The target was a DUF1772 domain-containing protein from Xylariales, or possibly one domain of it: MASGAFLDPLTLLRVAPLVTSTASLVIATDSHIFLSSLISLRQQRAKVNELAPRYFEAFFWKGLPEVLVTFGLSIAFGLTNTYSKPTAASWAWYAGGSALSLVHFAFVPKIMWRVKDAIEAKAEPNGEASEAIGRWLGVHYVRMALSDFPAWTCFLVAALKALKSV

The starting design was an 81-residue minibinder: MIKKVLKERRKRTPEFRRIRRILRRIERRLENSEDKNSEKTKKKLEIVRKMLFPLKFMEIGYFFVTDVLLLILILIKIILR

Modelled complex:
Amino acid sequence: MASGAFLDPLTLLRVAPLVTSTASLVIATDSHIFLSSLISLRQQRAKVNELAPRYFEAFFWKGLPEVLVTFGLSIAFGLTNTYSKPTAASWAWYAGGSALSLVHFAFVPKIMWRVKDAIEAKAEPNGEASEAIGRWLGVHYVRMALSDFPAWTCFLVAALKALKSV
Amino acid sequence: MIKKVLKERRKRTPEFRRIRRILRRIERRLENSEDKNSEKTKKKLEIVRKMLFPLKFMEIGYFFVTDVLLLILILIKIILR
């Protein structure tokens, strides 16, 4: 269709995992920024340790749907593109992006205990809530480096190659 | 195949709830027992609590995987015919 108002559904499918993985990457980096900023408040460390376990609990359960929706869409769109009419140039990039998105969830056995430690930390001035969140941030950072960013890169390359062959 | 995935999900939901309910009942019984401070009771309580936390993630993971599968099937049907 030559109308400027609506894109071809197949063209939208080619770009869709890039769009959803961009959203998931922003969510991941913002999560890191907000939590690292919270635990970096040295002059307010006593107050941070008092509130952080309840704050992290709220953050995690409110944020989990965002992660599941954006990664679920990225994986679904990525795998659908892999099985559709792929060119040799773009096929591997969609498959790689999908696999790297799945790596995000390979961290669950390790990161879930960091979540538990942060939520169950004692909410007291001399408690270990800031340290527990710091350990979560460490695992999250490695997860972003090995999964979130590389998956986004793969979907970017895949979309560029798919659209170039038009 | 979409109906099949939805039927299996409906079947599994009560199973996850039942297992959690049993473990929480055991947890409460151990917390309220006369020998709750014994080393044996504390070890049992630790085991039960260690089982409860991953069970929640297993339930979430199951529904996530089936949701992704449903999305792929819908995308194939609507966009790829």

The site was a largely hydrophobic stretch of the target's helices, running from W61, M112 and K116 past G72 and A76 to T80 and P9. The binder laid its second helix along it. Nobody measured binding here; every structure and effect came from a computational prediction. Each variant was built on the baseline, meaning the best design up to that point.

We begin with R49->D, at a second-helix arginine that had no steady contact with the target. This binder was predicted to bind more strongly than the baseline. The aspartate formed a salt bridge with the target's K116, which apparently outweighed the like charge of nearby E120. D49 was carried forward.

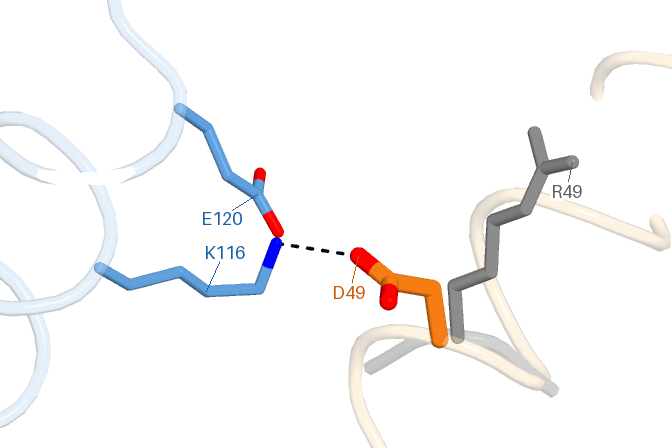
R49->D beside the target's K116 and E120, with the old side chain gray, the new one orange and target residues blue. In every panel, a dashed line is a polar contact in that particular model; the description keeps to bonds found in a majority of the models.

In F57->Y/L71->M/L75->Q, the old F57 had rested on the target's F60 and M112, L71 on L73 and A76, and L75 on A76, F77 and T80. Judged against the baseline, the modelled hold was far looser, and no reliable binding arrangement emerged. Adding polar groups to greasy contacts may have been costly, but no single replacement could be blamed.

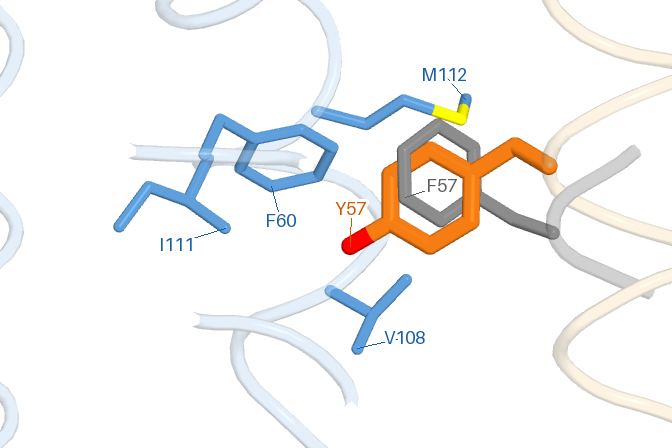
F57->Y with the target's F60, V108, I111 and M112.

F57->W/L71->V changed two of those same residues, leaving L75 alone. Predicted binding was greatly diminished, again without a trustworthy pose. Tryptophan might have crowded the space by the target's F60 and M112, or valine might have been too short to reach L73 and A76.

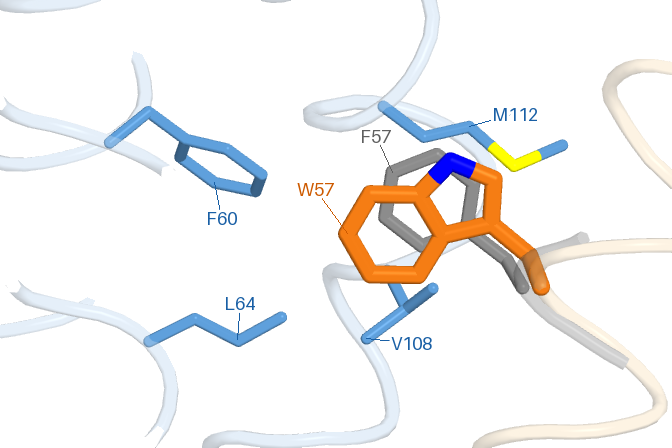
F57->W with the target's F60, L64, V108 and M112.

D49->E/P54->I/L75->P altered the bridge to the target's K116, a proline lying against M112 and W113, and the leucine over A76, F77 and T80. The prediction was that it weakened binding severely, leaving the binder's placement uncertain. A helix-breaking proline at 75 was a plausible culprit, though it was not tested alone.

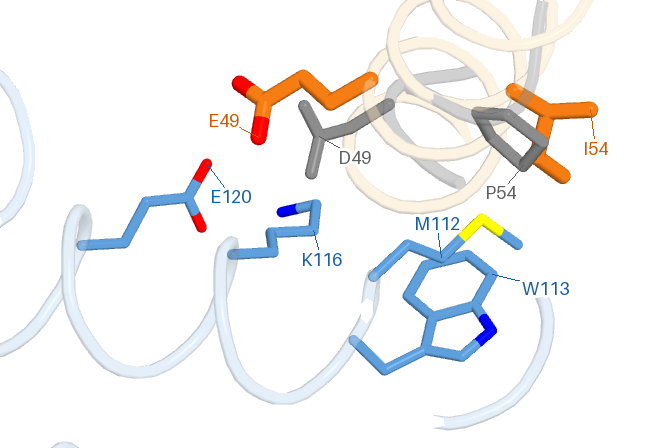
P54->I and D49->E, laid onto the earlier design's pose, with the target's M112, W113, K116 and E120.

K50->D replaced a lysine that only grazed the target's W113. Following this change, the complex showed essentially unchanged computed binding. D50 formed a salt bridge with the target's K116, and binder F53 picked up V115. Since D49 already paired with K116, a second acid perhaps added little. The baseline stayed.

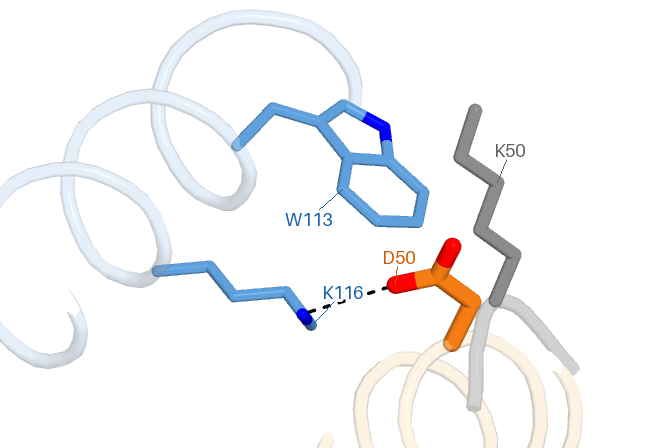
K50->D with the target's W113 and K116.

In F53->W/R81->N, the phenylalanine had lain against the target's M112, W113 and K116, while the terminal arginine had no lasting partner. With both replacements, the complex was expected to be more stable. W53 kept those contacts, added W61 and V115, and hydrogen-bonded to the backbone of M112; N81 remained unengaged. This pair became the baseline.

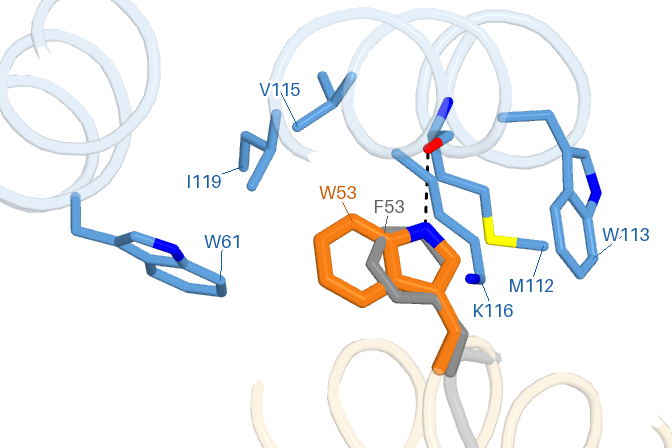
F53->W with the target's W61, M112, W113, V115, K116 and I119.

W53->F then took away that broadly contacting indole while keeping N81. This binder was predicted to bind more weakly than the baseline. F53 held only the target's M112 and K116, without the hydrogen bond, and binder F57 lost V108. That isolated the tryptophan's contribution, probably its larger surface and ring NH, and W53 stayed.

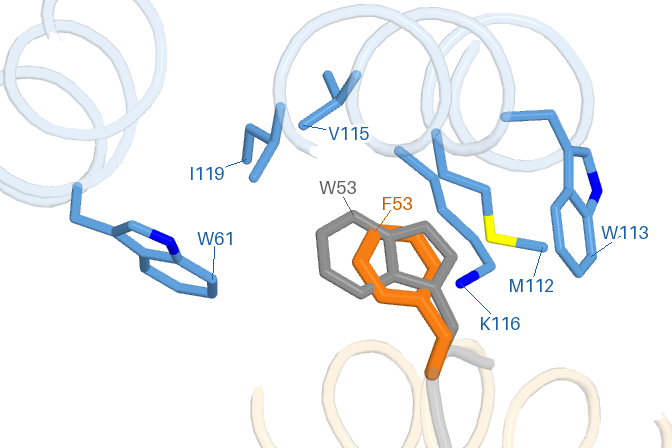
W53->F with the target's W61, M112, W113, V115, K116 and I119.

K56->H/F64->P changed a lysine leaning on the target's W61 and a ring seated against L68, G72 and F105. The variant's modelled hold was far looser, with no dependable pose. Proline would both remove the ring and disturb the middle of the helix, although the histidine could have contributed.

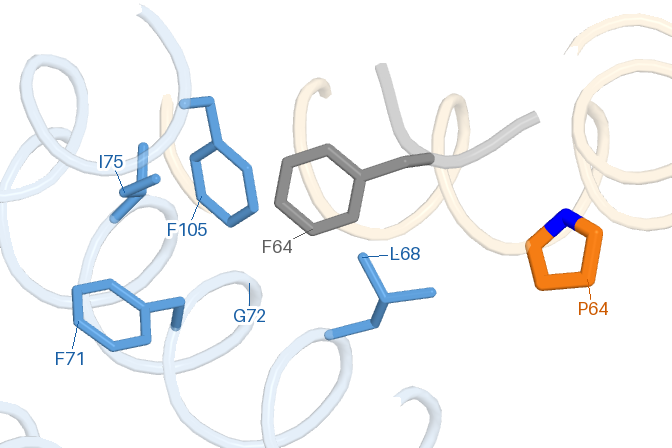
F64->P, laid onto the earlier design's pose, with the target's L68, F71, G72, I75 and F105.

For F57->L/I79->F, the old F57 had touched the target's F60, V108 and M112, and I79 had touched P9. Computed binding was diminished. L57 retained only M112, whereas F79 added L13 to P9; binder I60 gained the target's L64, and binder L80 lost T80. The shrunken contact at 57 seemed the likelier cause, and the pair was dropped.

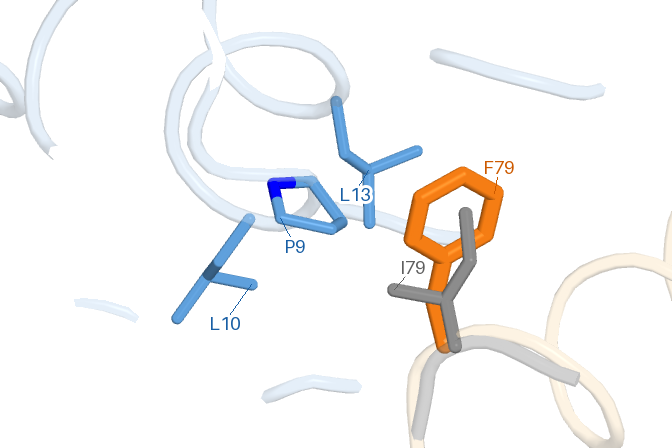
I79->F with the target's P9, L10 and L13.

P54->A removed the proline that sat against the target's M112 and W113. The prediction was that this strengthened binding. Alanine scarcely brushed M112, while binder W53 gave up its contacts with M112 and W113 and moved its hydrogen bond to the target's E120. Contacts alone did not explain the gain; perhaps alanine made a more regular helix. A54 joined the baseline.

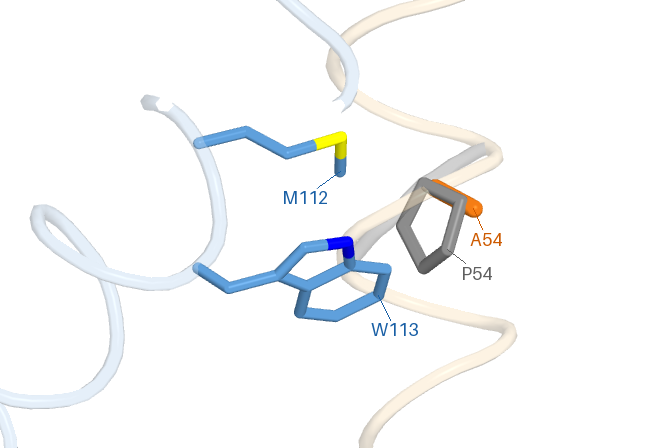
P54->A with the target's M112 and W113.

In G61->M/I72->T/I76->K, the binder's glycine had made no steady contact, I72 had met the target's A76 and L79, and I76 had met Y83. Following these replacements, the complex showed improved predicted binding. M61 reached the target's F105 and V108, T72 only skimmed the surface, and K76 still lay on Y83. Binder F57 gained V115 and L71 regained L73, while V68 lost A76. Methionine plausibly filled a hydrophobic gap and steadied the helix, but the credit belonged to all three, which were kept.

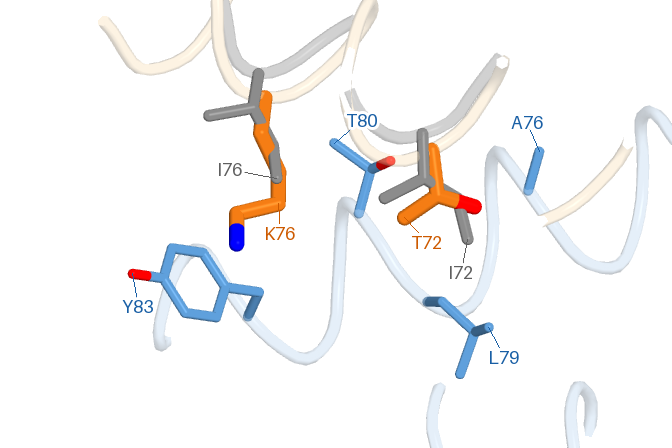
I72->T and I76->K with the target's A76, L79, T80 and Y83.

K50->D/L71->I changed a lysine now resting on the target's W113 and the leucine against L73 and A76. The complex was expected to be about as stable as before. Both new residues kept those partners, and D50 also bridged to K116. Isoleucine seemed an adequate stand-in for leucine, but the baseline did not change.

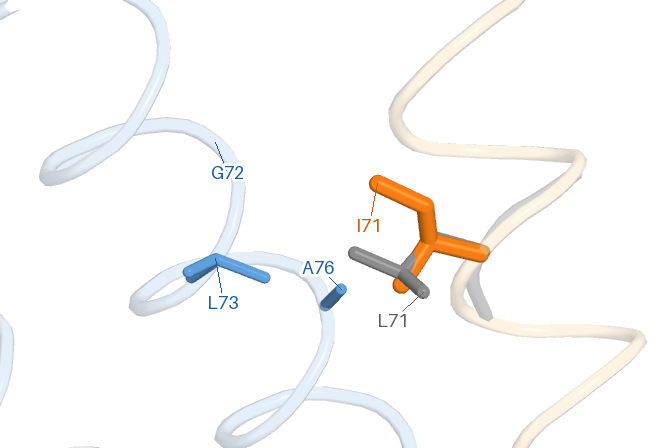
L71->I with the target's G72, L73 and A76.

E15->G took us to the binder's first helix, at a glutamate with no regular target contact. This binder was predicted to bind more weakly than the baseline. G15 made no contact either, though binder F16 now met the target's W61 and binder R20 paired with E120. Those additions did not account for the loss; glycine may have loosened the helix. E15 stayed.

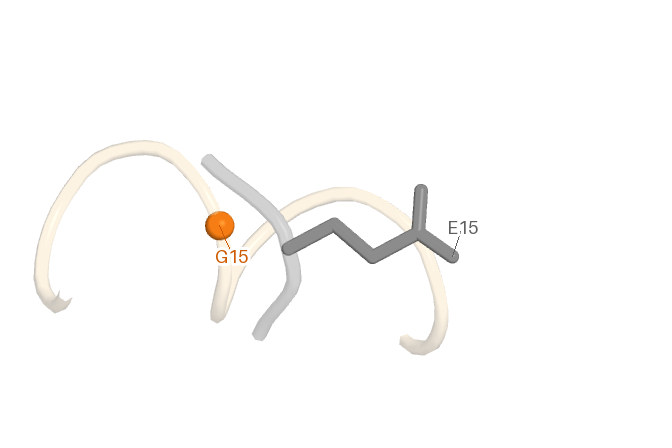
E15->G, with the old binder laid onto the new pose and no target residue near enough to draw.

K50->D came up alone on this baseline, where the lysine lay against the target's W113. The modelled hold was neither appreciably firmer nor looser. D50 kept W113 and bridged to K116, again suggesting that a second acid was redundant. K50 remained.

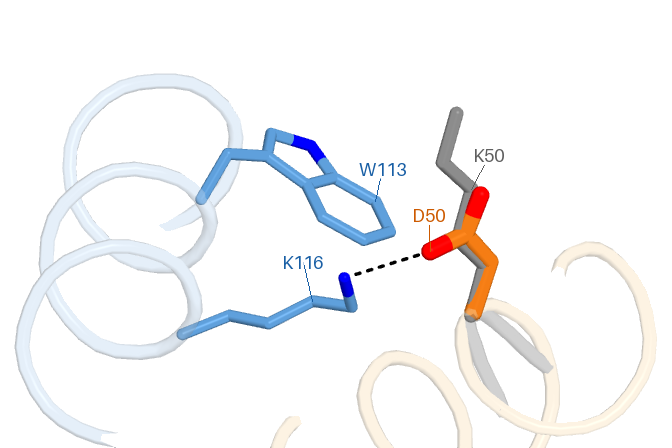
K50->D with the target's W113 and K116.

In E46->D/I60->M, the glutamate had no steady partner, and the isoleucine had touched the target's W61 and L64. Computed binding was diminished. D46 stayed unengaged and M60 kept both partners, but binder M61 lost V108, while the first helix picked up the target's W61 and E57. Flexible methionine may have fitted less snugly, or aspartate may have weakened the helix. Neither was kept.

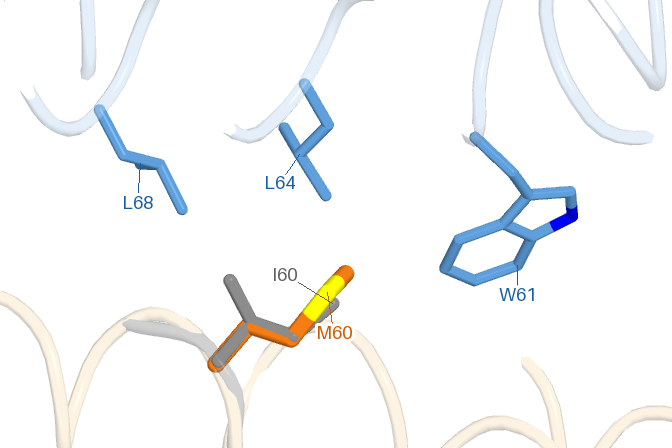
I60->M with the target's W61, L64 and L68.

K76->I/L80->F changed the lysine on the target's Y83 and the leucine on T80, Y83 and S84. The prediction was that it left binding about the same. I76 touched T80 and Y83, F80 reached L10 and L13 while keeping only S84 of its old partners, and binder L71 lost L73. Gains and losses seemed to balance, and the baseline stood.

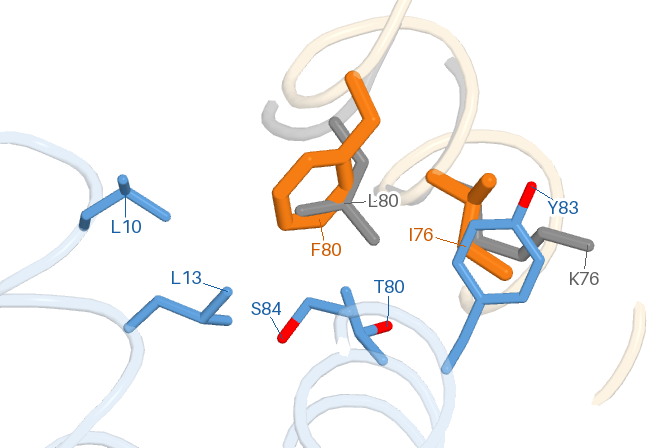
L80->F and K76->I with the target's L10, L13, T80, Y83 and S84.

L55->N/K76->I changed a leucine without a steady target contact, along with the lysine on Y83. The complex then showed impaired predicted binding. N55 made no contact and I76 again met T80 and Y83, but binder W53 lost W61, L71 lost L73, and L80 lost T80. The first helix gained contacts with the target's W61 and E120, but also brought binder R24 near the target's R54. Since I76 had been tolerated alongside F80, suspicion fell on asparagine, a poor helix former, without proof. The variant was set aside.

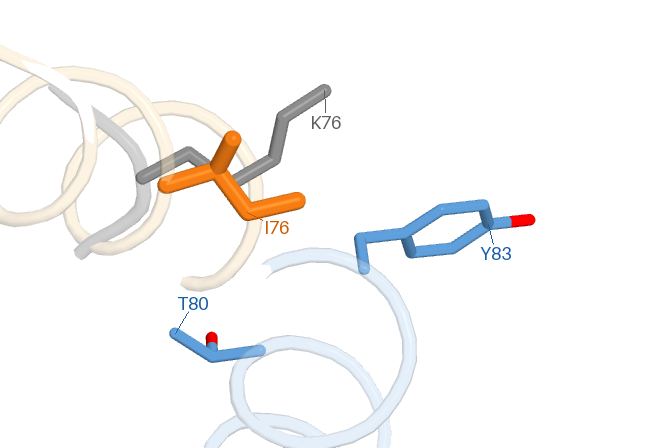
K76->I with the target's T80 and Y83.

L80->F alone replaced the leucine against the target's T80, Y83 and S84. The complex was expected to be about as stable as before. F80 touched L10 and S84, apparently trading one patch for another, so L80 stayed.

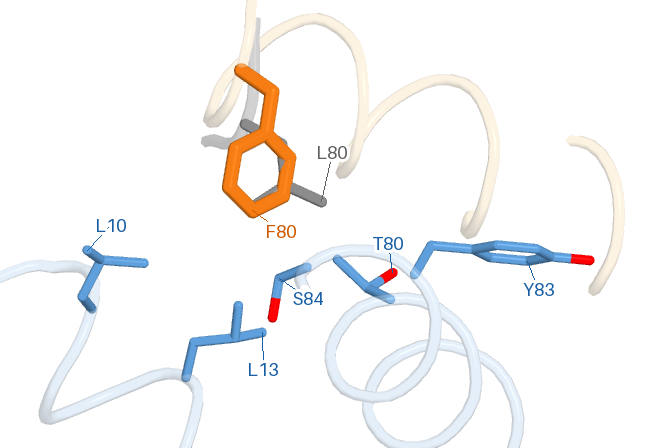
L80->F with the target's L10, L13, T80, Y83 and S84.

The best design overall therefore carried R49->D/F53->W/P54->A/G61->M/I72->T/I76->K/R81->N. It had a confidently modelled interface and was predicted to bind far better than the starting design: MIKKVLKERRKRTPEFRRIRRILRRIERRLENSEDKNSEKTKKKLEIVDKMLWALKFMEIMYFFVTDVLLLTLILKKIILN

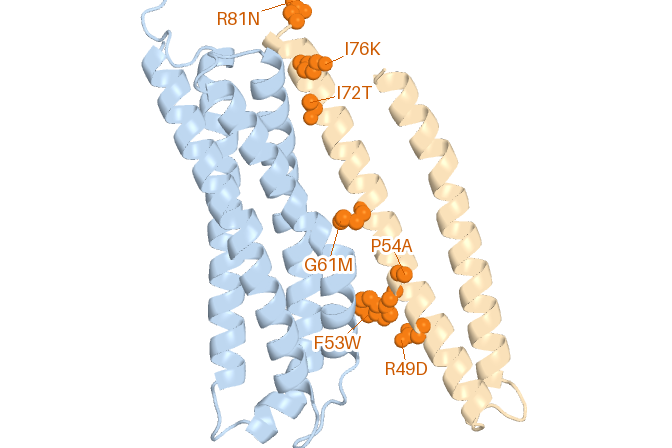
The whole final complex, with the target pale blue, the binder pale orange and side chains that differ from the start as orange spheres.

So what did this target want? The predictions favored a continuous helix with a long hydrophobic face. At one end, they favored an acid at binder position 49 for the target's K116, tryptophan at 53 against W61, V115, K116 and I119 with a hydrogen bond to E120, and alanine over proline at 54. In the middle, the best design placed F57 on the target's F60, V108, M112 and V115, I60 on W61 and L64, and both M61 and F64 against F105. Aliphatic side chains at 68, 71, 75 and 79 continued the face, while 76 and 80 tolerated some variation.

A second acid at 50 brought no predicted benefit. Every variant that replaced F57, put proline at 64 or 75, or made 75 polar fared worse, although each carried other replacements too. Glycine at 15 also cost predicted binding without touching the target, so the predictions seemed to favor preserving the binder's helices as well as its contacts.